# Design review: a nanobody against a glutathione transferase

## The starting interface

The starting design was a nanobody (VHH) against glutathione transferase from Mesorhabditis belari. Its CDR3 supplied most of the interface, with CDR1, CDR2 and the framework alongside.

Target, possibly a single domain: MPNYKFTYFAVRGKGEFIRQLFALAEVEFEDDRFSLGPSGRASTLDRAKWGELKKTTHFGQLPVLKFDGKQLAQANAIAKFLGAEFGFNGSNAYEAALIDSIGIAYDDLFKACRPFYLSWHGVSEESMDDAYKTSVEPGRDKFFPAISKFLGNSKSGFIVGEKISWIDLLVADHCETFIRYNAHYLDKYPEVKAHMEKVHSIPAIKKWIQTRPDTEI

Starting binder: QVQLQESGGGLVQPGGSLRLSCAASGGTISHSTESWVRQAPGEGREWVSSIIVIKGETFYADSVKGRFTIARDNVKNTLYLLMDSLKSDDTAVYYCAKLDVIMFHSFTDHWGQGTQVTVSS

Predicted starting complex, target first:
């Protein structure tokens, strides 16, 4: 096994599901958490340290994965690579492509949540509650009907195929974040709530969640 | 393209005061934070102070609290650093920087050219 170093900000964000993929695989890695400073937000980001770190990255962004003198950037690409290495990227080419397609569709929801994330950083005049109602709820209602359909057709309880994949980790972590913000987030999607509970009850994932740093998002 | 230009540096005696300015052209003032960062001779860069542009909330490094004040004129699109009770340790090139929050943790970062502050008796 390579010595893996995974670098992301000291938040869950778009990095946590990759950390959980390592935990699920029971593969050791260096969990390199770049601090946002005392506020935990962009407002106290150390610009000197961030400026130096971003120069070492392919796209000036996090997350990045380093192994065997190589670098891989982009959260979904990292997840696909590790998922294939660890056996959590579907059982055939079609399932792998379907997992990719759901990951791309999730990125549309992530982008739709931008007003909420800006409010969380404190850089928007819009409140988090207003952004949640005007941006997060509509984005949720565009994405999760399809997920409910995948789960309704599933005998395994996982979104794609008979075995857990990185897309299950991504969707479950997203749901944890927004349930923490509003306990009613998944009231319209009971299958999605059950899926999150199933994924987070997996022993390796549960152990990771119990021992990781606690963050709002 | 955002361009940042610092001014107001110079030679000052210990205990003296100085006001730095950073004029911005291009870009927007929304969804951003602006900062002063300094680099002493032979040292790495050190964060000094930040302001959230839209809300005006300010943050300071411990080394400058109570002595330095960050402020912004939104009409002129200009960032200021008011430096009082200057010490020889404050001798550095002072840079302004602008961080635009694009997404959750996706940022665009812009830097000025710097202005020299020298504190010597």
């Amino acid at each position: 096994m390579p010595n893996y170093k995974f670098t992301y900000f000291a938040v869950r964000g778009k990095g946590e599901f990759i950390r959980q993929l390592f935990a699920l695989a029971e593969v050791e890695f260096e969990d390199d958490r770049f601090s946002l400073g005392p506020s935990g937000r962009a407002s106290t980001l150390d610009r000197a340290k961030w400026g130096e770190l971003k120069k070492t990255t392919h796209f000036g962004q996090l997350p990045v994965l380093k192994f065997d003198g190589k670098q891989l950037a982009q959260a979904n690409a990292i997840a696909k690579f590790l998922g294939a290495e660890f056996g959590f990227n579907g059982s055939n080419a079609y399932e792998a492509a379907l997992i990719d397609s759901i990951g791309i569709a999730y990125d549309d929801l992530f982008k739709a949540c931008r007003p909420f994330y800006l409010s969380w950083h404190g850089v928007s005049e819009e409140s988090m509650d207003d952004a949640y109602k005007t941006s997060v709820e509509p984005g949720r209602d565009k994405f999760f009907p399809a997920i409910s359909k995948f789960l309704g057709n599933s005998k395994s309880g996982f979104i794609v195929g008979e075995k857990i994949s990185w897309i299950d980790l991504l969707v479950a972590d997203h749901c944890e974040t927004f349930i923490r913000y509003n306990a009613h987030y998944l009231d319209k999607y009971p299958e999605v709530k059950a899926h999150m509970e199933k994924v987070h009850s997996i022993p390796a994932i549960k152990k990771w969640i119990q021992t990781r740093p606690d963050t709002e998002i | 393209q955002v361009q940042l230009q610092e001014s107001g540096g110079g030679l000052v005696q210990p205990g003296g005061s100085l006001r730095l300015s950073c004029a911005a052209s291009g870009g927007t003032i929304s969804h951003s934070t602006e900062s002063w960062v300094r680099q002493a001779p032979g040292e790495g860069r050190e964060w000094v102070s930040s302001i959230i542009v839209i809300k005006g909330e300010t943050f300071y490094a411990d080394s400058v609290k109570g002595r330095f004040t960050i402020a912004r004129d939104n009409v002129k699109n200009t960032l200021y650093l008011l430096m009082d009770s200057l010490k020889s340790d404050d001798t550095a090139v002072y840079y302004c920087a602008k961080l635009d929050v694009i997404m959750f943790h996706s940022f665009t970062d812009h830097w000025g050219q710097g202005t020299q502050v020298t504190v010597s008796s």

Numbering runs sequentially along each chain and follows no antibody scheme. CDR3 spanned the target's Phe9 region, the segment from Ala42 to Trp50, and the helical face from Phe110 to His121. CDR1 and CDR2 met the target loops around Ser43 and Val123.

All structures and outcomes were computed, and nothing was measured in a laboratory. Each variant was built on the running best binder and compared with it.

## CDR3 and its neighbours

The first variant was H31F+F107V. Binder His31 had touched target Leu118, Val123 and Ser124, while binder Phe107 lay against target Phe9, Ala42, Leu45 and Trp50. The predicted binding outcome, relative to the start, was a large loss. No reliable pose emerged, and neither substitution could be blamed alone.

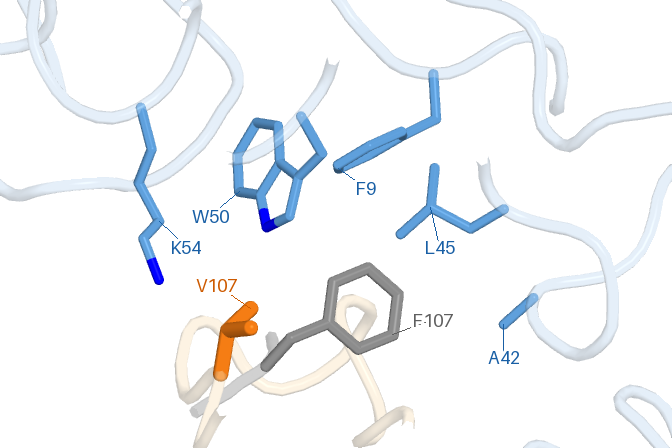
F107V with target Phe9, Ala42, Leu45 and Trp50, showing the old side chain gray, the new one orange and target residues blue. Only one of the repeated predictions is pictured each time, with dashes for its possible hydrogen bonds; the text counts only contacts that most of the models share.

F107Y added a hydroxyl to the same ring in that largely hydrophobic patch. Given this substitution, the model expected diminished binding. The tyrosine kept target Phe9 and Ala42 but lost Leu45 and Trp50, and neighbouring CDR3 contacts shifted. The patch probably accommodated the polar tip poorly.

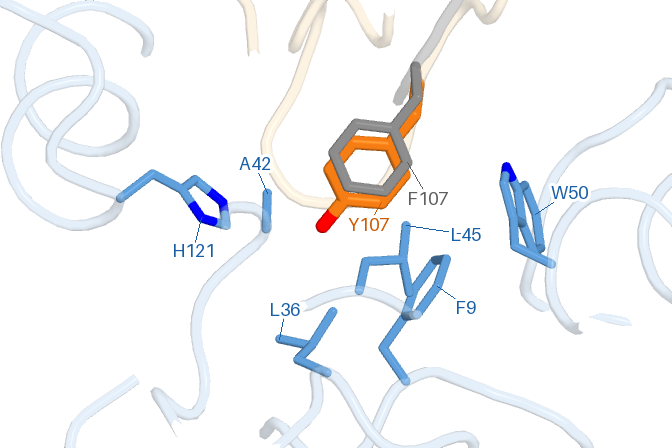
F107Y with target Phe9, Ala42, Leu45 and Trp50.

K98D reversed the charge of a binder lysine that only grazed target Arg47. It was predicted to destabilize the complex. The aspartate made no lasting contact, and binder His105 lost target Leu36 and His121, suggesting an indirect effect on the shape of CDR3.

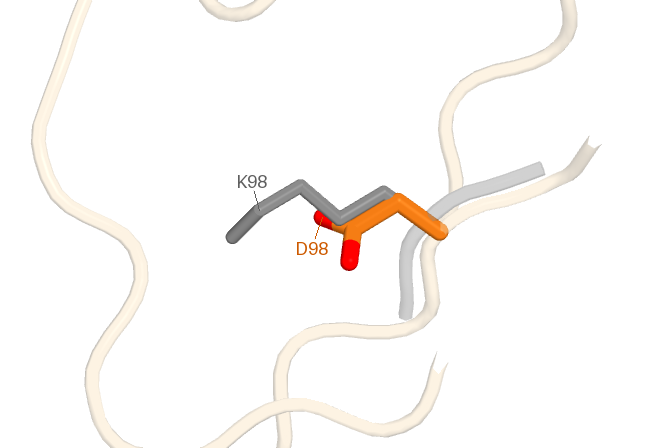
K98D, with no target residue near enough to draw.

L99W enlarged a binder leucine that rested against target Arg47. In the prediction, it worsened binding greatly. The binder could not be placed with confidence; perhaps the indole was too bulky.

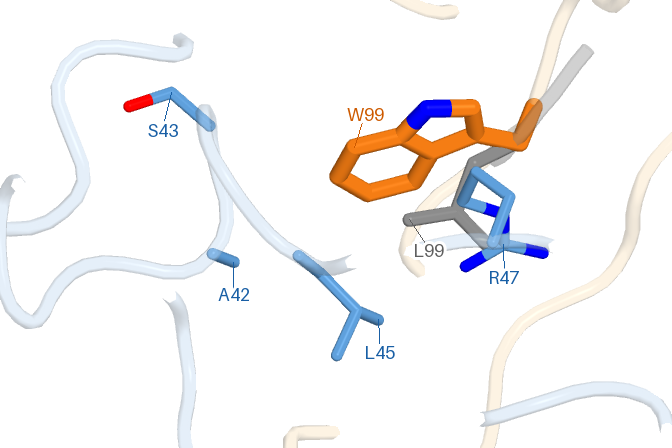
L99W with target Ala42, Ser43, Leu45 and Arg47.

F59W+F107E altered binder Phe59, which touched target Ser43 and Thr44, and binder Phe107 in its hydrophobic patch. Against the running best, the computed outcome was a large loss. There was no dependable pose. Burying a carboxylate could have been costly, but its effect was not isolated.

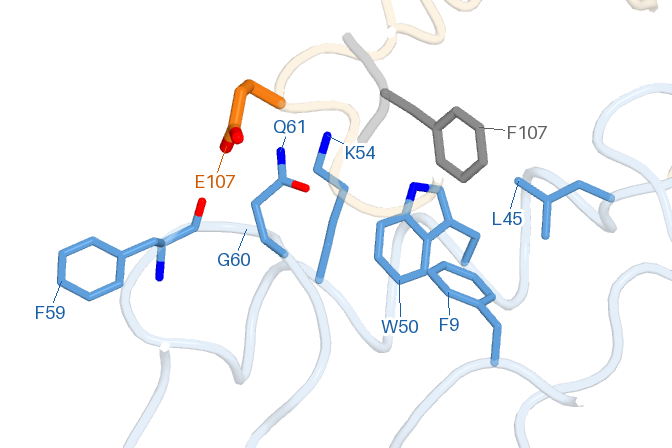
F107E, laid onto the earlier design's pose, with target Phe9, Leu45, Trp50 and Lys54.

L99E put an acid in place of the leucine beside target Arg47. The model expected sharply diminished binding. No trustworthy pose resulted, despite the possible charge pairing. Together with the tryptophan result, this suggested a need for a medium-sized nonpolar side chain.

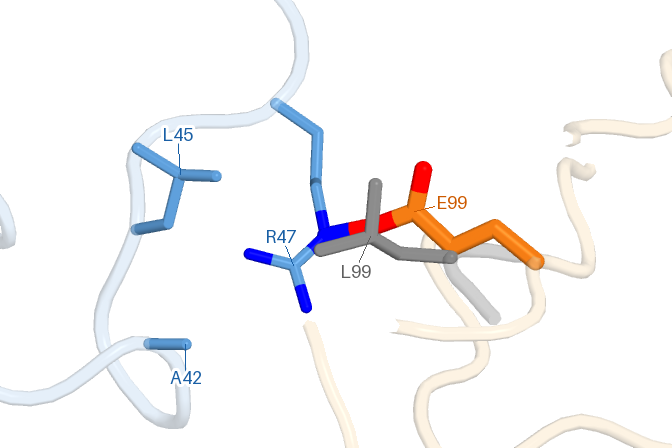
L99E with target Ala42, Leu45 and Arg47.

H105D replaced a binder histidine that contacted target Phe9, Val11, Leu36 and His121. It was predicted to stabilize the complex greatly and became the running best. The aspartate hydrogen-bonded to target Tyr8 and lay against both Tyr8 and Phe9, while binder Val101 gained target His121. A short carboxylate is a good acceptor for a tyrosine hydroxyl, which may explain the gain.

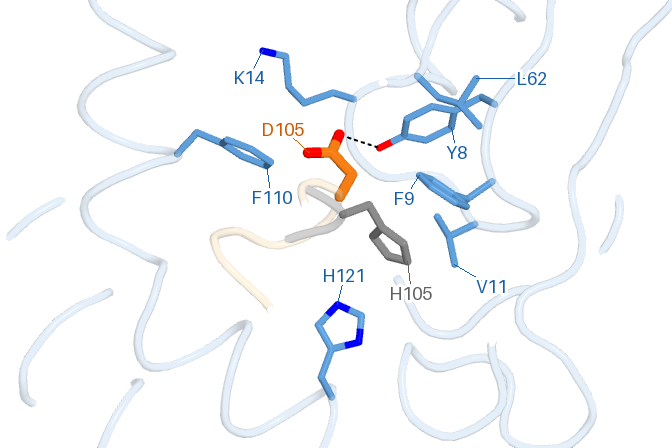
H105D with target Tyr8, Phe9, Val11, Lys14 and His121.

## Around the target's Ser43 and Val123 loops

In S35F+S50G+L99I, binder Ser35 and Ser50 had only brushed target Arg47 and Ser43, respectively, while binder Leu99 met target Leu45 and Arg47. The combination greatly worsened modelled binding. The phenylalanine leaned on target Arg47, the glycine had no stable contact, and the isoleucine kept the leucine's partners. These contacts did not explain the loss.

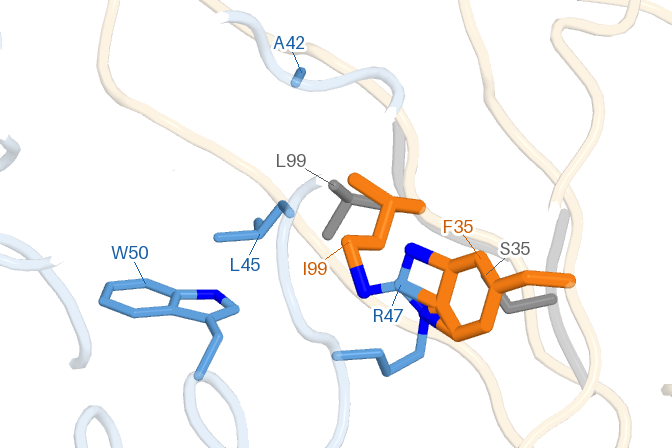
L99I and S35F with target Ala42, Leu45, Arg47 and Trp50.

S32W enlarged a binder serine that scarcely reached target Val123. The predicted outcome against the running best was a loss. The tryptophan settled against that valine, but binder His31 lost target Leu118, Val123 and Ser124. The large ring seemed to displace its neighbour.

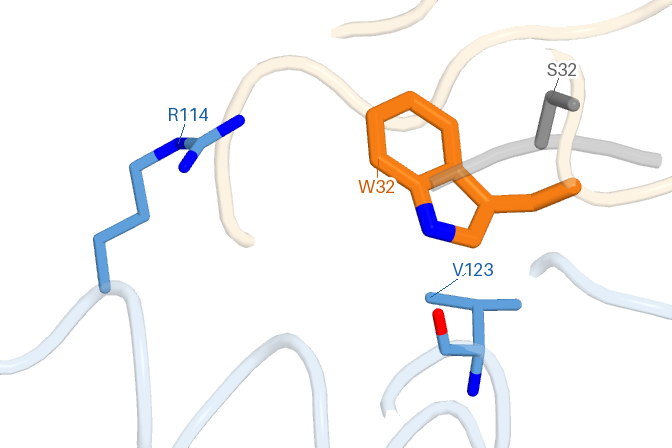
S32W with target Arg114 and Val123.

F107L removed the binder ring that by then touched target Phe9, Ala42, Leu45 and His121. The model expected much weaker binding. Leucine reached only target Phe9 and Trp50. Since tyrosine had also fared worse, the site appeared to prefer a ring that was both broad and nonpolar.

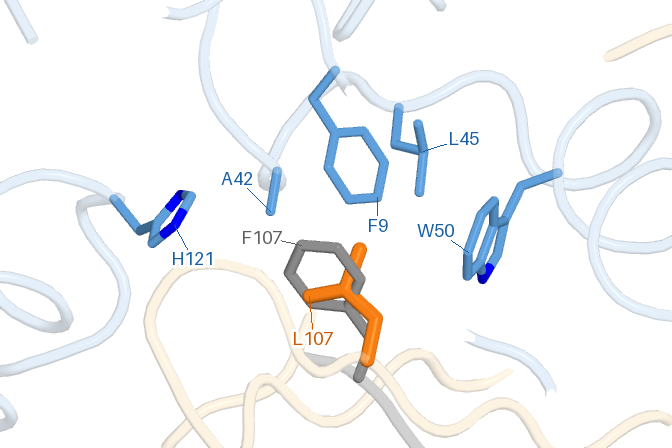
F107L with target Phe9, Ala42, Leu45, Trp50 and His121.

T33I changed a binder threonine lying against target Ser43. It stabilized the modelled complex and was carried forward with H105D. Isoleucine kept that contact and added target Ala42 and Val123. It retains threonine's branching with more nonpolar surface, which probably let it bridge the two loops.

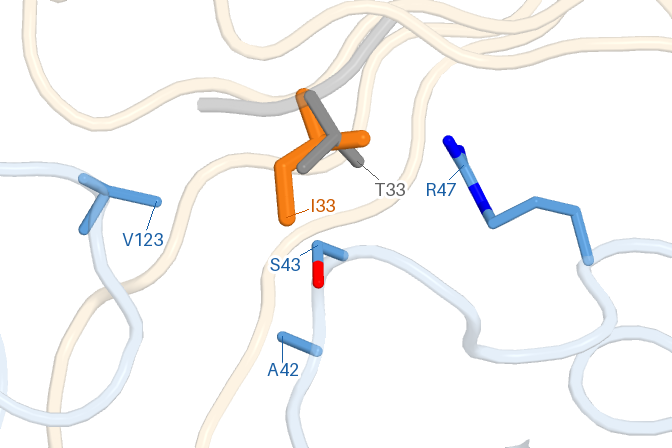
T33I with target Ala42, Ser43, Arg47 and Val123.

## CDR2 and the helical face

Next came I52N+I54L+F104V. Binder Ile52 had touched target Ser43, Gly122 and Val123, and binder Ile54 had touched target Val123 and Glu125. Binder Phe104 had lain among target Val11, Gly13, Phe110, Tyr117, Trp120 and Ile217. The variant improved predicted binding and became the running best.

The asparagine hydrogen-bonded to target Ser43 and the Gly122 backbone, and the leucine added target Ser124. The valine gave up target Val11 and Gly13 but preserved a backbone hydrogen bond to target His121. The new polar bonds may have outweighed the lost packing, though no substitution was tested alone.

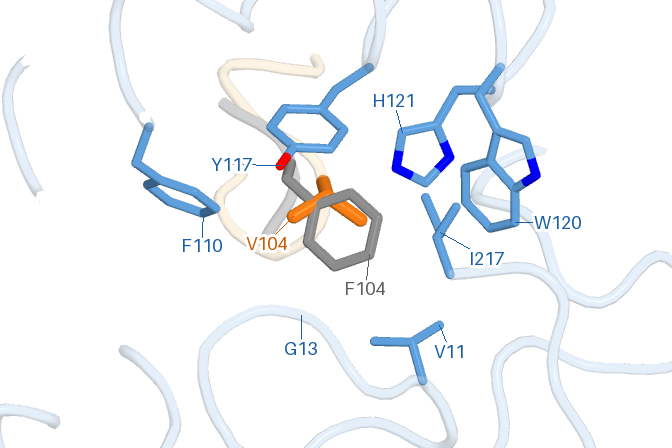
F104V with target Val11, Gly13, Phe110, Tyr117, Trp120 and Ile217.

I102L changed a binder residue whose backbone hydrogen-bonded to target Arg114. The computed outcome was a wash, so isoleucine stayed. The bond persisted, as suits a main-chain interaction, although binder Val104 lost target Ile217.

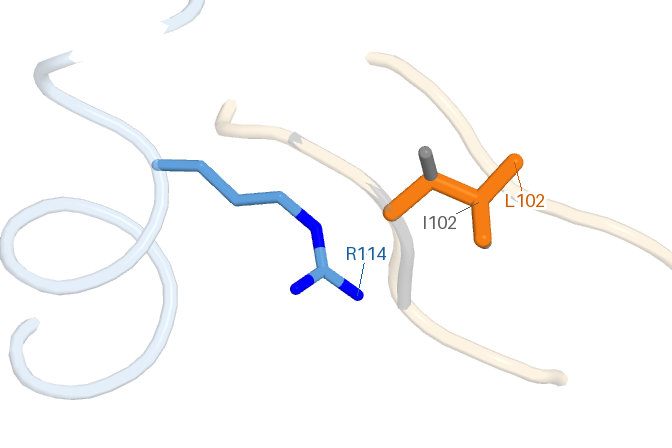
I102L with target Arg114.

E34M+M103G changed binder Glu34, which had no consistent target contact, and binder Met103, which lay along target Phe110, Lys111, Arg114 and Tyr117. The model expected improved binding, and both were carried forward. The new methionine also lacked a steady partner, while the glycine backbone hydrogen-bonded to target His121. Binder Ile102 gained packing against target Arg114, and CDR1 contacts rearranged. Glycine may have let the loop approach the helix, but E34M could also have contributed.

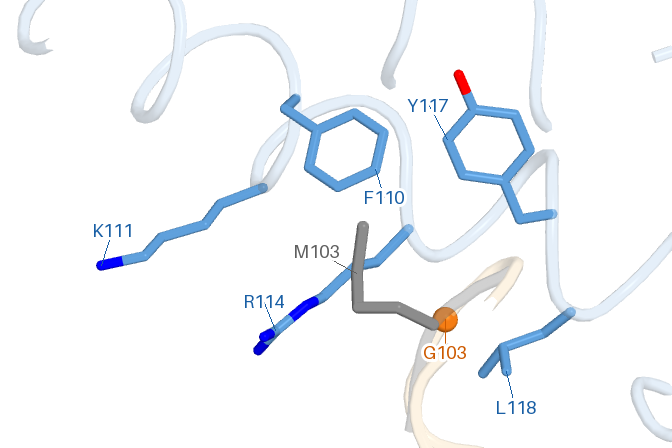
M103G with target Phe110, Lys111, Arg114 and Tyr117.

L54G removed the binder side chain covering target Val123, Ser124 and Glu125. It was predicted to destabilize the complex. Glycine only skimmed that loop, and binder Asn52 lost its bond to the target Gly122 backbone. An aliphatic side chain here probably helped seat CDR2.

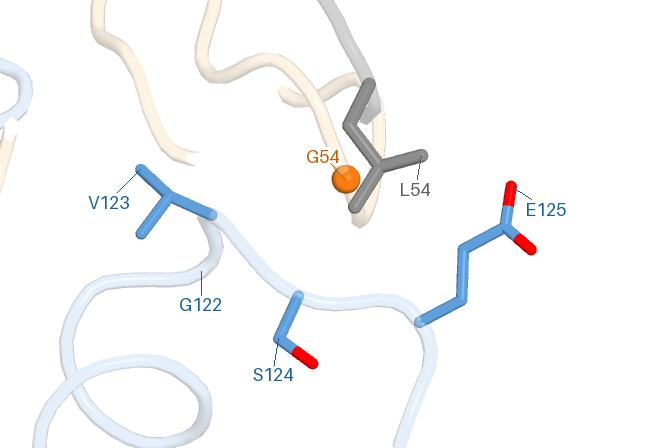
L54G with target Gly122, Val123, Ser124 and Glu125.

N52I+G103E+T108I replaced the asparagine bonded to target Ser43 and Gly122, the glycine bonded to target His121, and a threonine with no regular contact. Together they worsened modelled binding. Binder Ile52 merely touched target Ser43, the glutamate lay against target Phe110 and Arg114, and binder Ile108 found no partner. The lost hydrogen bonds were a plausible cause, though the effects could not be separated.

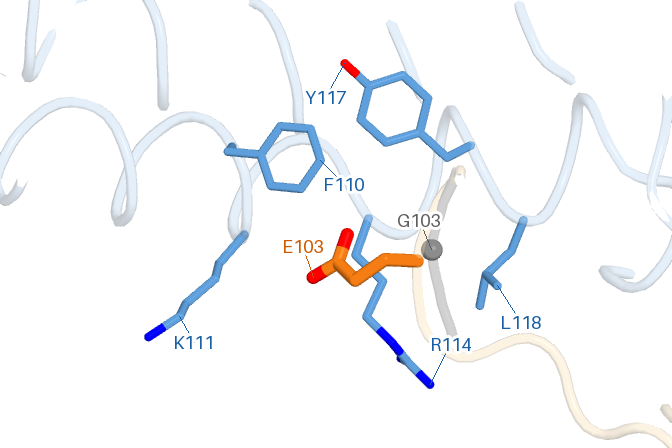
G103E with target Phe110, Lys111, Arg114 and Tyr117.

## The basic patch at target Arg47 and Lys54

D109E lengthened a binder aspartate that formed salt bridges with target Arg47 and Lys54. Predicted binding was about level with the running best, and aspartate stayed. Glutamate kept both bridges and also rested against the arginine, so charge seemed to matter more than length.

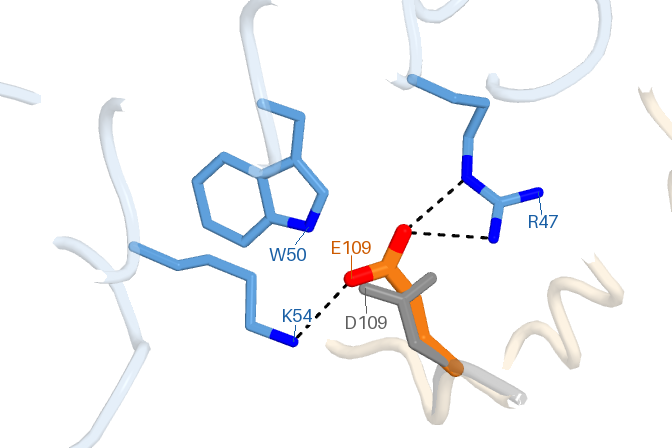
D109E with target Arg47, Trp50 and Lys54.

## The whole interface

The best design carried T33I+E34M+I52N+I54L+M103G+F104V+H105D. It was predicted to bind far better than the start, with a confidently modelled interface.

Final binder: QVQLQESGGGLVQPGGSLRLSCAASGGTISHSIMSWVRQAPGEGREWVSSINVLKGETFYADSVKGRFTIARDNVKNTLYLLMDSLKSDDTAVYYCAKLDVIGVDSFTDHWGQGTQVTVSS

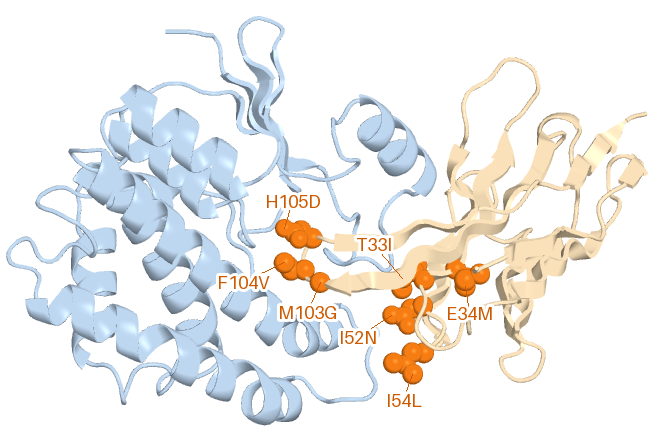
The final complex, with the target pale blue, the binder pale orange and side chains that differ from the start as orange spheres.

The predictions favored a CDR3 with aspartate at binder position 105 to bond with target Tyr8, phenylalanine at 107 against target Phe9 and Leu45, and leucine at 99 against target Leu45 and Arg47. Either acid at binder 109 served the basic patch. Along the helical face, binder Gly103 and Val104 offered backbone bonds to target His121, although both arrived with other substitutions.

At the target loops, the predictions favored isoleucine at binder 33 and an aliphatic side chain at 54. A hydrogen-bonding asparagine at binder 52 was supported only by combined variants. They disfavored tyrosine or leucine at binder 107, tryptophan or glutamate at 99, aspartate at 98, tryptophan at 32 and glycine at 54.